Mutations at the interface of a minibinder and a LysR substrate-binding domain

The binder covers a patch of strand, helix and loop on a LysR substrate-binding domain-containing protein from Lactobacillus. This surface combines hydrophobic side chains, an accessible stretch of backbone and several charged residues.

Target sequence: MHPDFDYLFFEDDELALFVASKSPLAKKQQVKLADLAGARFLTLGERTYFEKKIVAACQKAGYEPNFVYQGERIEAILEMVRQQLGIALLMKKSVSDSQLAGLKRLDLAESY

Starting minibinder, 74 residues: MTYVEAMRELLDILAENNVILRDEGSRVMPPDAKEERPAIYVVPASMLNFEGKTEEEREEILRRIRELAERYKQ

A model of the two together, with the target as the first chain:
Amino acid sequence: MHPDFDYLFFEDDELALFVASKSPLAKKQQVKLADLAGARFLTLGERTYFEKKIVAACQKAGYEPNFVYQGERIEAILEMVRQQLGIALLMKKSVSDSQLAGLKRLDLAESY
Amino acid sequence: MTYVEAMRELLDILAENNVILRDEGSRVMPPDAKEERPAIYVVPASMLNFEGKTEEEREEILRRIRELAERYKQ
């Protein structure tokens, strides 16, 4: 990995939701976690502090999130999303604009 | 059945049972693989997280996955 080291260590980031552009969810600019009951969540890497906060927020909204896939390559996850196999919660800045073909990035109504 | 269809059915089984597929080493073929028949069942049971499941639940989930794999192979 050879990104701009200063930029990566000091830049703020936030979670966003990635869905297929043909998904009904893609018509929104932002979503609430309460709207995602029953969705299949696709995740990148090991569970993190943010995942625990998301689980707690889903539980507060009355449901357990269905994390069905955990992968190591963001491109594979994005392709699964394009095929409507699930939706992904990823750090907004981990996905470049060039990777968004066929996808829609949605802001979360909740801050994480 | 197509690979995307088989993948969807696999993820449905996992979601119904709160099981996570941990794809360490990126062994699951991407859904845009378009030719011959990636074999979903080549993903070993060790990549499935059965935390909180009884042995009976684990065996039933694996039975459903094997049945899916047989339909995909045809």

The binder's first helix lies against target Val68 and Leu85, and its Asp12 forms a salt bridge with target Arg40. The following loop runs along the target strand containing Tyr69 and Gln70, then reaches the helix bearing target Glu79 and Met80. All structures and binding effects here are computed, and remain to be confirmed by experiment. Each mutant is made from and compared with the working design, the best so far, which is initially the starting sequence.

If L11M+L21F is made, the binder is predicted to bind worse. Binder Leu11 originally rests against target Val68 and Leu85, while binder Leu21 touches target Tyr69 and pairs its backbone with target Val68 and Gln70. A flexible methionine or a bulky ring could disturb this fit, but the mutant cannot be placed reliably on the target.

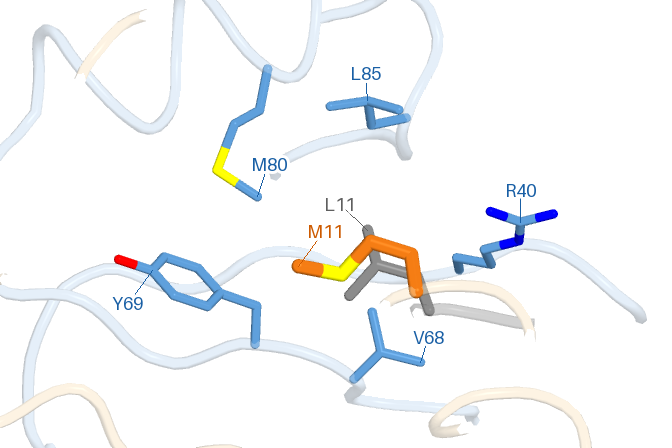
L11M is shown with the old side chain in gray, the new one in orange, and target residues including Val68 and Leu85 in blue. Dashes in these pictures mark polar contacts in a single prediction; the text counts only contacts that most of the models share.

The computed verdict on M7L+L14W+D23S is detrimental. Binder Met7 and Leu14 contact target Leu85 and Val68, respectively, and binder Asp23 hydrogen-bonds to target Tyr69. Serine may be too short to keep that bond, and tryptophan may crowd the helix face, although the new contacts are uncertain.

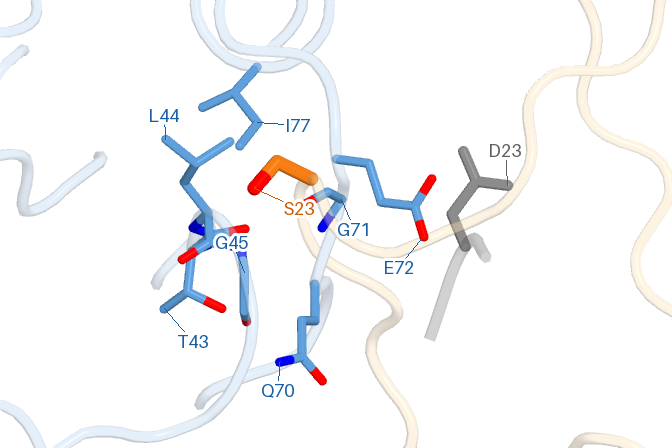
D23S is overlaid on the earlier pose, near target Gln70, Gly71 and Glu72.

Relative to the working design, D23M+E24K+P31Q weakens the predicted association. No dependable binding geometry emerges. Methionine cannot reproduce the side-chain hydrogen bond from binder Asp23 to target Tyr69, and glutamine replaces a rigid proline seated against target Glu79, Met80 and Gln83. Binder Glu24 only grazes target Glu72, so its charge reversal may matter less.

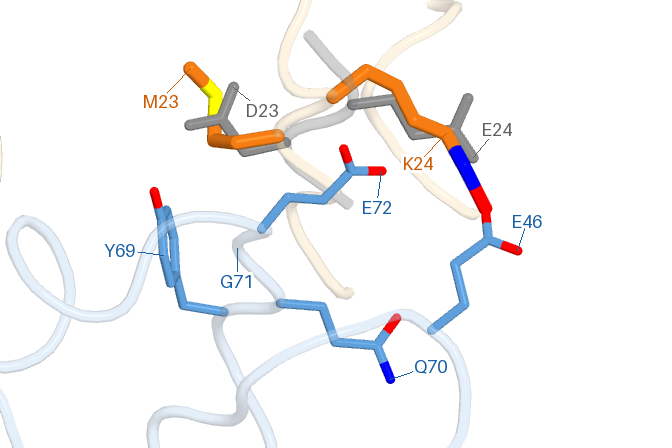
D23M and E24K appear with target Tyr69, Gln70 and Glu72.

As far as modelled binding goes, G25A+V28Y+E51S is detrimental. The backbone of binder Gly25 hydrogen-bonds to target Glu72, binder Val28 lightly touches target Tyr69, and binder Glu51 has no persistent contact. Larger side chains at 25 and 28 might distort the loop, but the mutant's placement is too uncertain to tell.

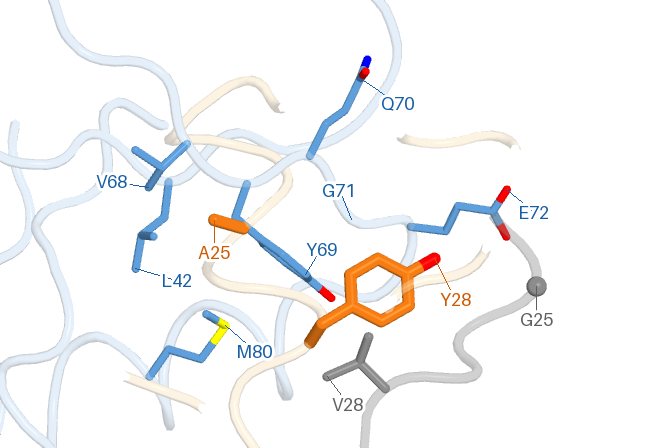
V28Y and G25A are superimposed on the earlier pose, beside target Tyr69 and Glu72.

With M7G+L21Y, the binder is expected to bind worse, and its position is unresolved. Glycine removes the side chain that meets target Leu85 and tends to destabilize helices. Tyrosine, like phenylalanine before it, puts a ring where binder Leu21 meets target Tyr69, though neither ring is tested alone.

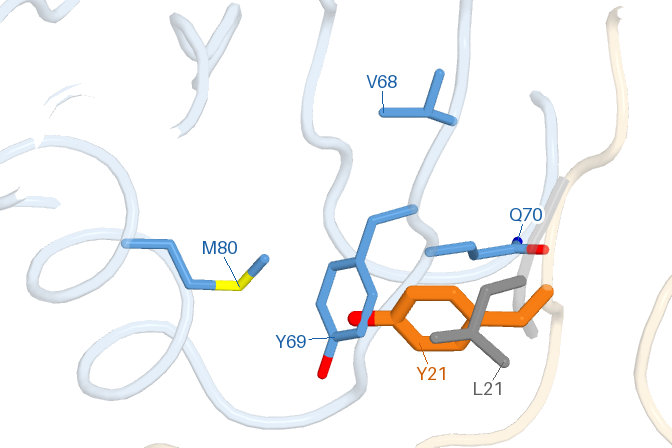
L21Y is laid onto the earlier pose, with target Val68, Tyr69 and Gln70.

The prediction for V4S+R8A+I20P is unfavorable, with no trustworthy arrangement of the complex. Binder Val4 is peripheral, but binder Arg8 hydrogen-bonds to the backbone of target Gln83 and leans on target Leu85, a reach that alanine lacks. Binder Ile20 contacts target Phe67 and Tyr69, and proline there could strain the adjacent backbone pairing.

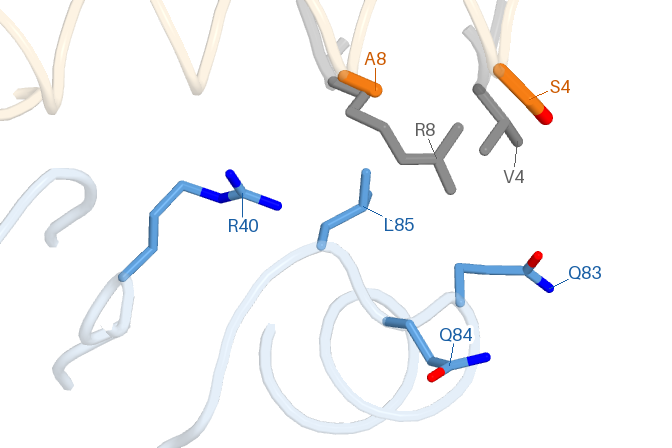
R8A and V4S are overlaid on the earlier pose, near target Gln83 and Leu85.

Compared with the working design, A15I+I20W weakens the computed association. Binder Ala15 sits against target Arg40 and Asn66, near the contact between binder Ile20 and target Phe67. Both mutations add bulk that may be the wrong shape for this region, but the new contacts cannot be established.

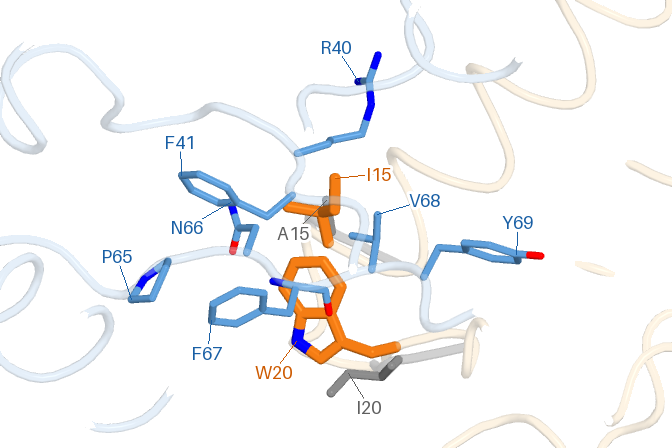
I20W and A15I are set on the earlier pose, with target Arg40, Asn66 and Phe67.

For predicted binding, R8A+E24R is detrimental, and the mutant has no well-defined position. Removing binder Arg8 should relieve repulsion from nearby target Arg40, but it also sacrifices the hydrogen bond to target Gln83. That loss is a plausible cause, since binder Glu24 has only marginal contact with the target.

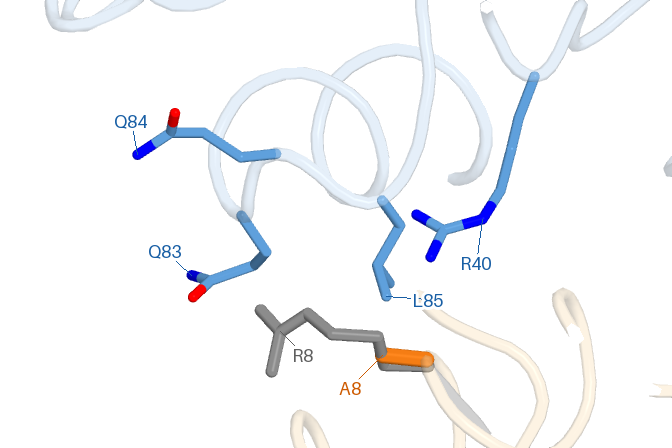
R8A is shown with target Arg40, Gln83 and Leu85.

If L11F+M47D+N49D is made, the binder is predicted to bind better. Binder Phe11 keeps leucine's contacts with target Val68 and Leu85 and adds target Arg40, Leu42, Tyr69 and Met80. The binder backbone gains hydrogen bonds from Ala15 to target Asn66 and from Val28 to target Arg73, while losing that from Gly25 to target Glu72. Binder positions 47 and 49 make no lasting contact before or after, so fuller coverage of the hydrophobic patch by the ring is the likeliest explanation, though it is not isolated. This mutant becomes the working design.

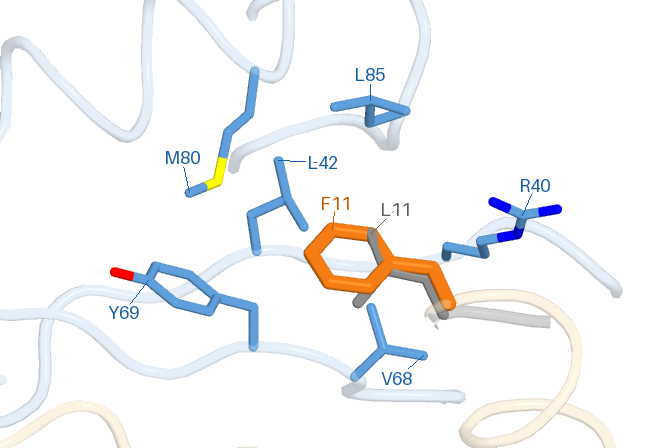
L11F is shown among target Leu42, Val68, Tyr69, Met80 and Leu85.

The computed verdict on F11Y+P31N is strongly detrimental. Tyrosine brings a hydroxyl into the largely nonpolar surroundings of binder Phe11, where it may lack a hydrogen-bond partner. Asparagine removes the proline ring lying against target Glu79, Met80 and Gln83. Either could explain why the complex is no longer modelled reliably.

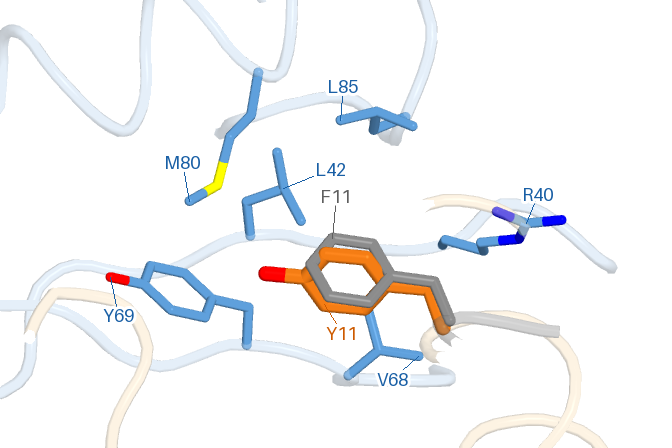
F11Y is overlaid on the earlier pose, among target Leu42, Met80 and Leu85.

Relative to the working design, A15Y+P44E+I61A strengthens the predicted association. Binder Tyr15 retains the backbone hydrogen bond to target Asn66, adds a hydrogen bond to the backbone of target Gly38, and lies across target Gly38, Arg40, Asn66 and Val68. Binder Asn18 also gains a hydrogen bond to target Asn66. A ring with a polar tip appears to suit these partly polar loops, although indirect effects from binder positions 44 and 61, which lack steady contacts, remain possible. All three mutations are carried forward.

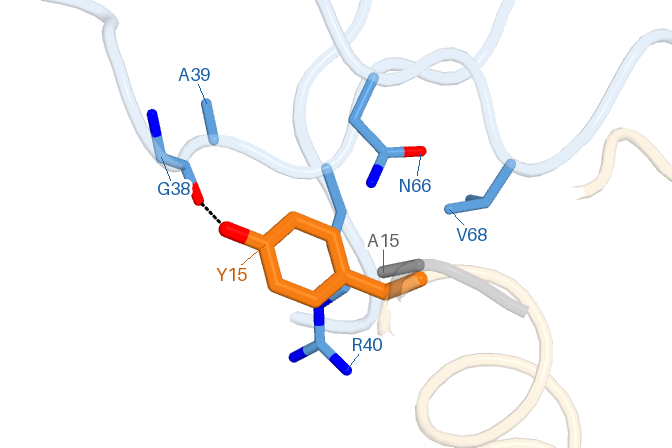
A15Y appears beside target Gly38, Arg40, Asn66 and Val68.

As far as modelled binding goes, N17E+D32S is beneficial. Binder Asp32 lies against target Glu79, bringing negative charges together, whereas neutral serine hardly reaches it. Relief of that repulsion is a reasonable inference, as binder position 17 has no regular contact in either form. Both mutations join the working design.

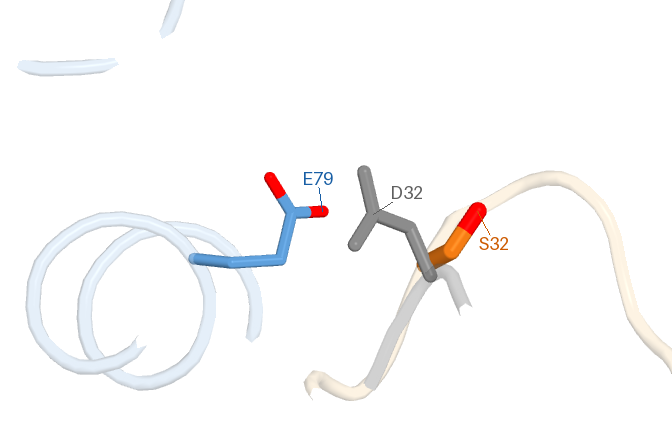
D32S is shown next to target Glu79.

With R8S+Y15S+D23R, the binder is expected to bind far worse, and no reliable complex results. The serines are probably too short to preserve the hydrogen bonds to target Gln83 and Gly38 or the surrounding packing. Arginine replaces the aspartate that bonds to target Tyr69, so separate parts of the interface are likely disturbed together.

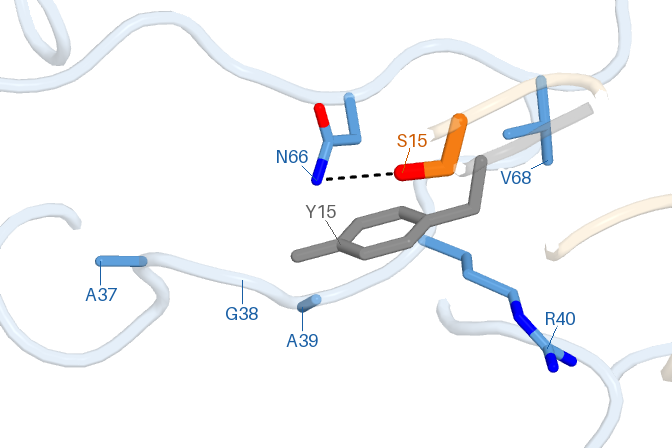
Y15S is shown with target Gly38, Arg40 and Asn66.

The prediction for E24R+A45P is favorable, and both mutations are kept. Binder Arg24, like the glutamate it replaces, only brushes target Glu72, and binder position 45 still has no stable contact, so the contacts do not explain the gain. Charge attraction or a stiffer loop might contribute. The result suggests that R8A was the liability in R8A+E24R, although the background has since changed.

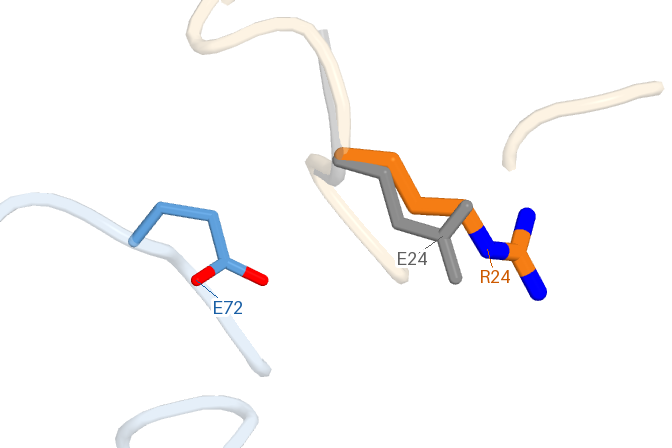
E24R appears near target Glu72.

Against the working design, M7W+R8W+L14Y greatly weakens the computed association. Binder Met7 contacts target Met80 and Leu85, binder Arg8 bonds to target Gln83, and binder Leu14 rests on target Val68. Large rings here may prevent the helix from seating, though the mutant's geometry is undetermined.

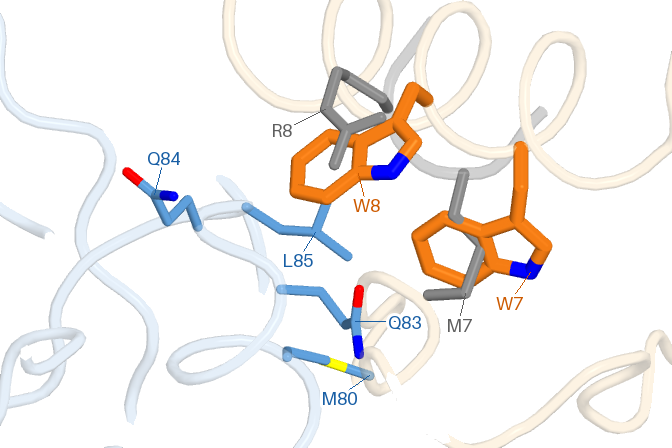
M7W and R8W are superimposed on the earlier pose, with target Met80, Gln83 and Leu85.

For predicted binding, M7E+F11Y+I20R is severely detrimental. Charges replace the nonpolar binder side chains facing target Met80, Leu85 and Phe67, and binder position 11 again acquires a hydroxyl. The mutant cannot be positioned with confidence, but the cost of burying polar groups would fit both this result and the earlier one containing F11Y.

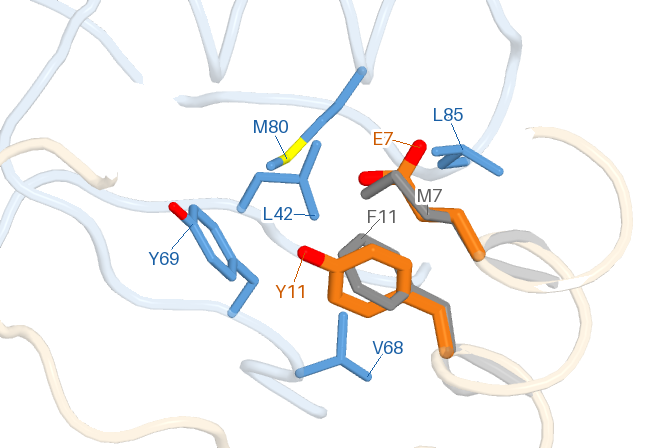
F11Y and M7E are laid onto the earlier pose, near target Leu42, Met80 and Leu85.

If F11I+I20V is made, the binder is predicted to bind worse. Binder Ile11 touches target Arg40 and Val68 but lacks the ring's contacts with target Leu42, Tyr69, Met80 and Leu85, whereas binder Val20 still meets target Phe67. Binder Tyr15 loses its hydrogen bond to target Gly38, and binder Arg8 gains one to the backbone of target Gln84. Poorer filling of the hydrophobic patch is the probable cause.

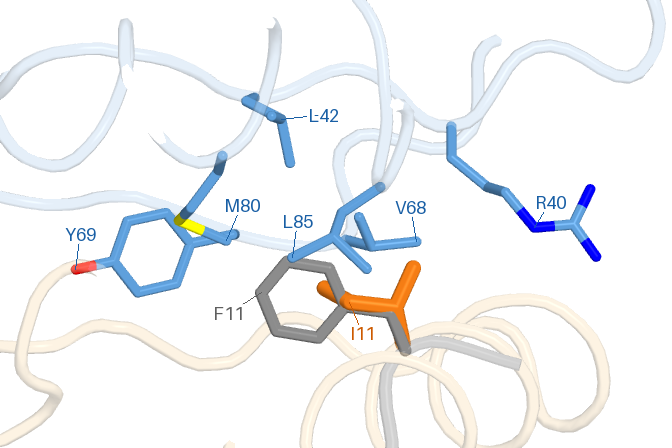
F11I is shown among target Arg40, Leu42, Val68 and Met80.

The best design overall is the working design reached with E24R+A45P, and it is predicted to bind far better than the start. It carries L11F+A15Y+N17E+E24R+D32S+P44E+A45P+M47D+N49D+I61A.

Final sequence: MTYVEAMRELFDILYEENVILRDRGSRVMPPSAKEERPAIYVVEPSDLDFEGKTEEEREEALRRIRELAERYKQ

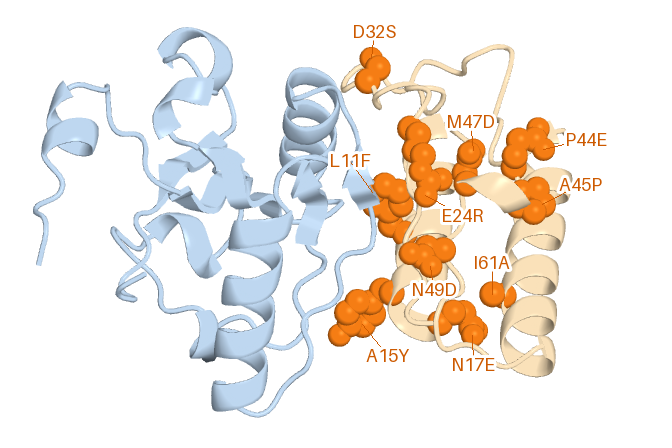
The final complex is shown with the target in pale blue, the binder in pale orange and side chains that differ from the start as orange spheres.

The predictions favor a binder helix with phenylalanine at 11, covering target Leu42, Val68, Tyr69, Met80 and Leu85, and tyrosine at 15, reaching the backbone of target Gly38. Around these rings, the binder keeps nonpolar Met7 and Leu14, Arg8 for its hydrogen bond to target Gln83, and Asp12 for its salt bridge with target Arg40. In the binder loop, the favored arrangement has aliphatic Ile20 and Leu21, backbone pairing through positions 21 and 23, Asp23 bonded to target Tyr69, and Pro31 against the target helix. Near target Glu72 and Glu79, it has arginine at binder position 24 and serine at 32 in place of acids.

The predictions disfavor a smaller or hydroxyl-bearing side chain at binder position 11, charges at 7 and 20, short side chains at 8, and large rings at 7, 8, 14, 20 and 21. Because every mutant combines mutations, these preferences are inferences, best supported at positions 11 and 15, where the modelled contacts change along with the outcome.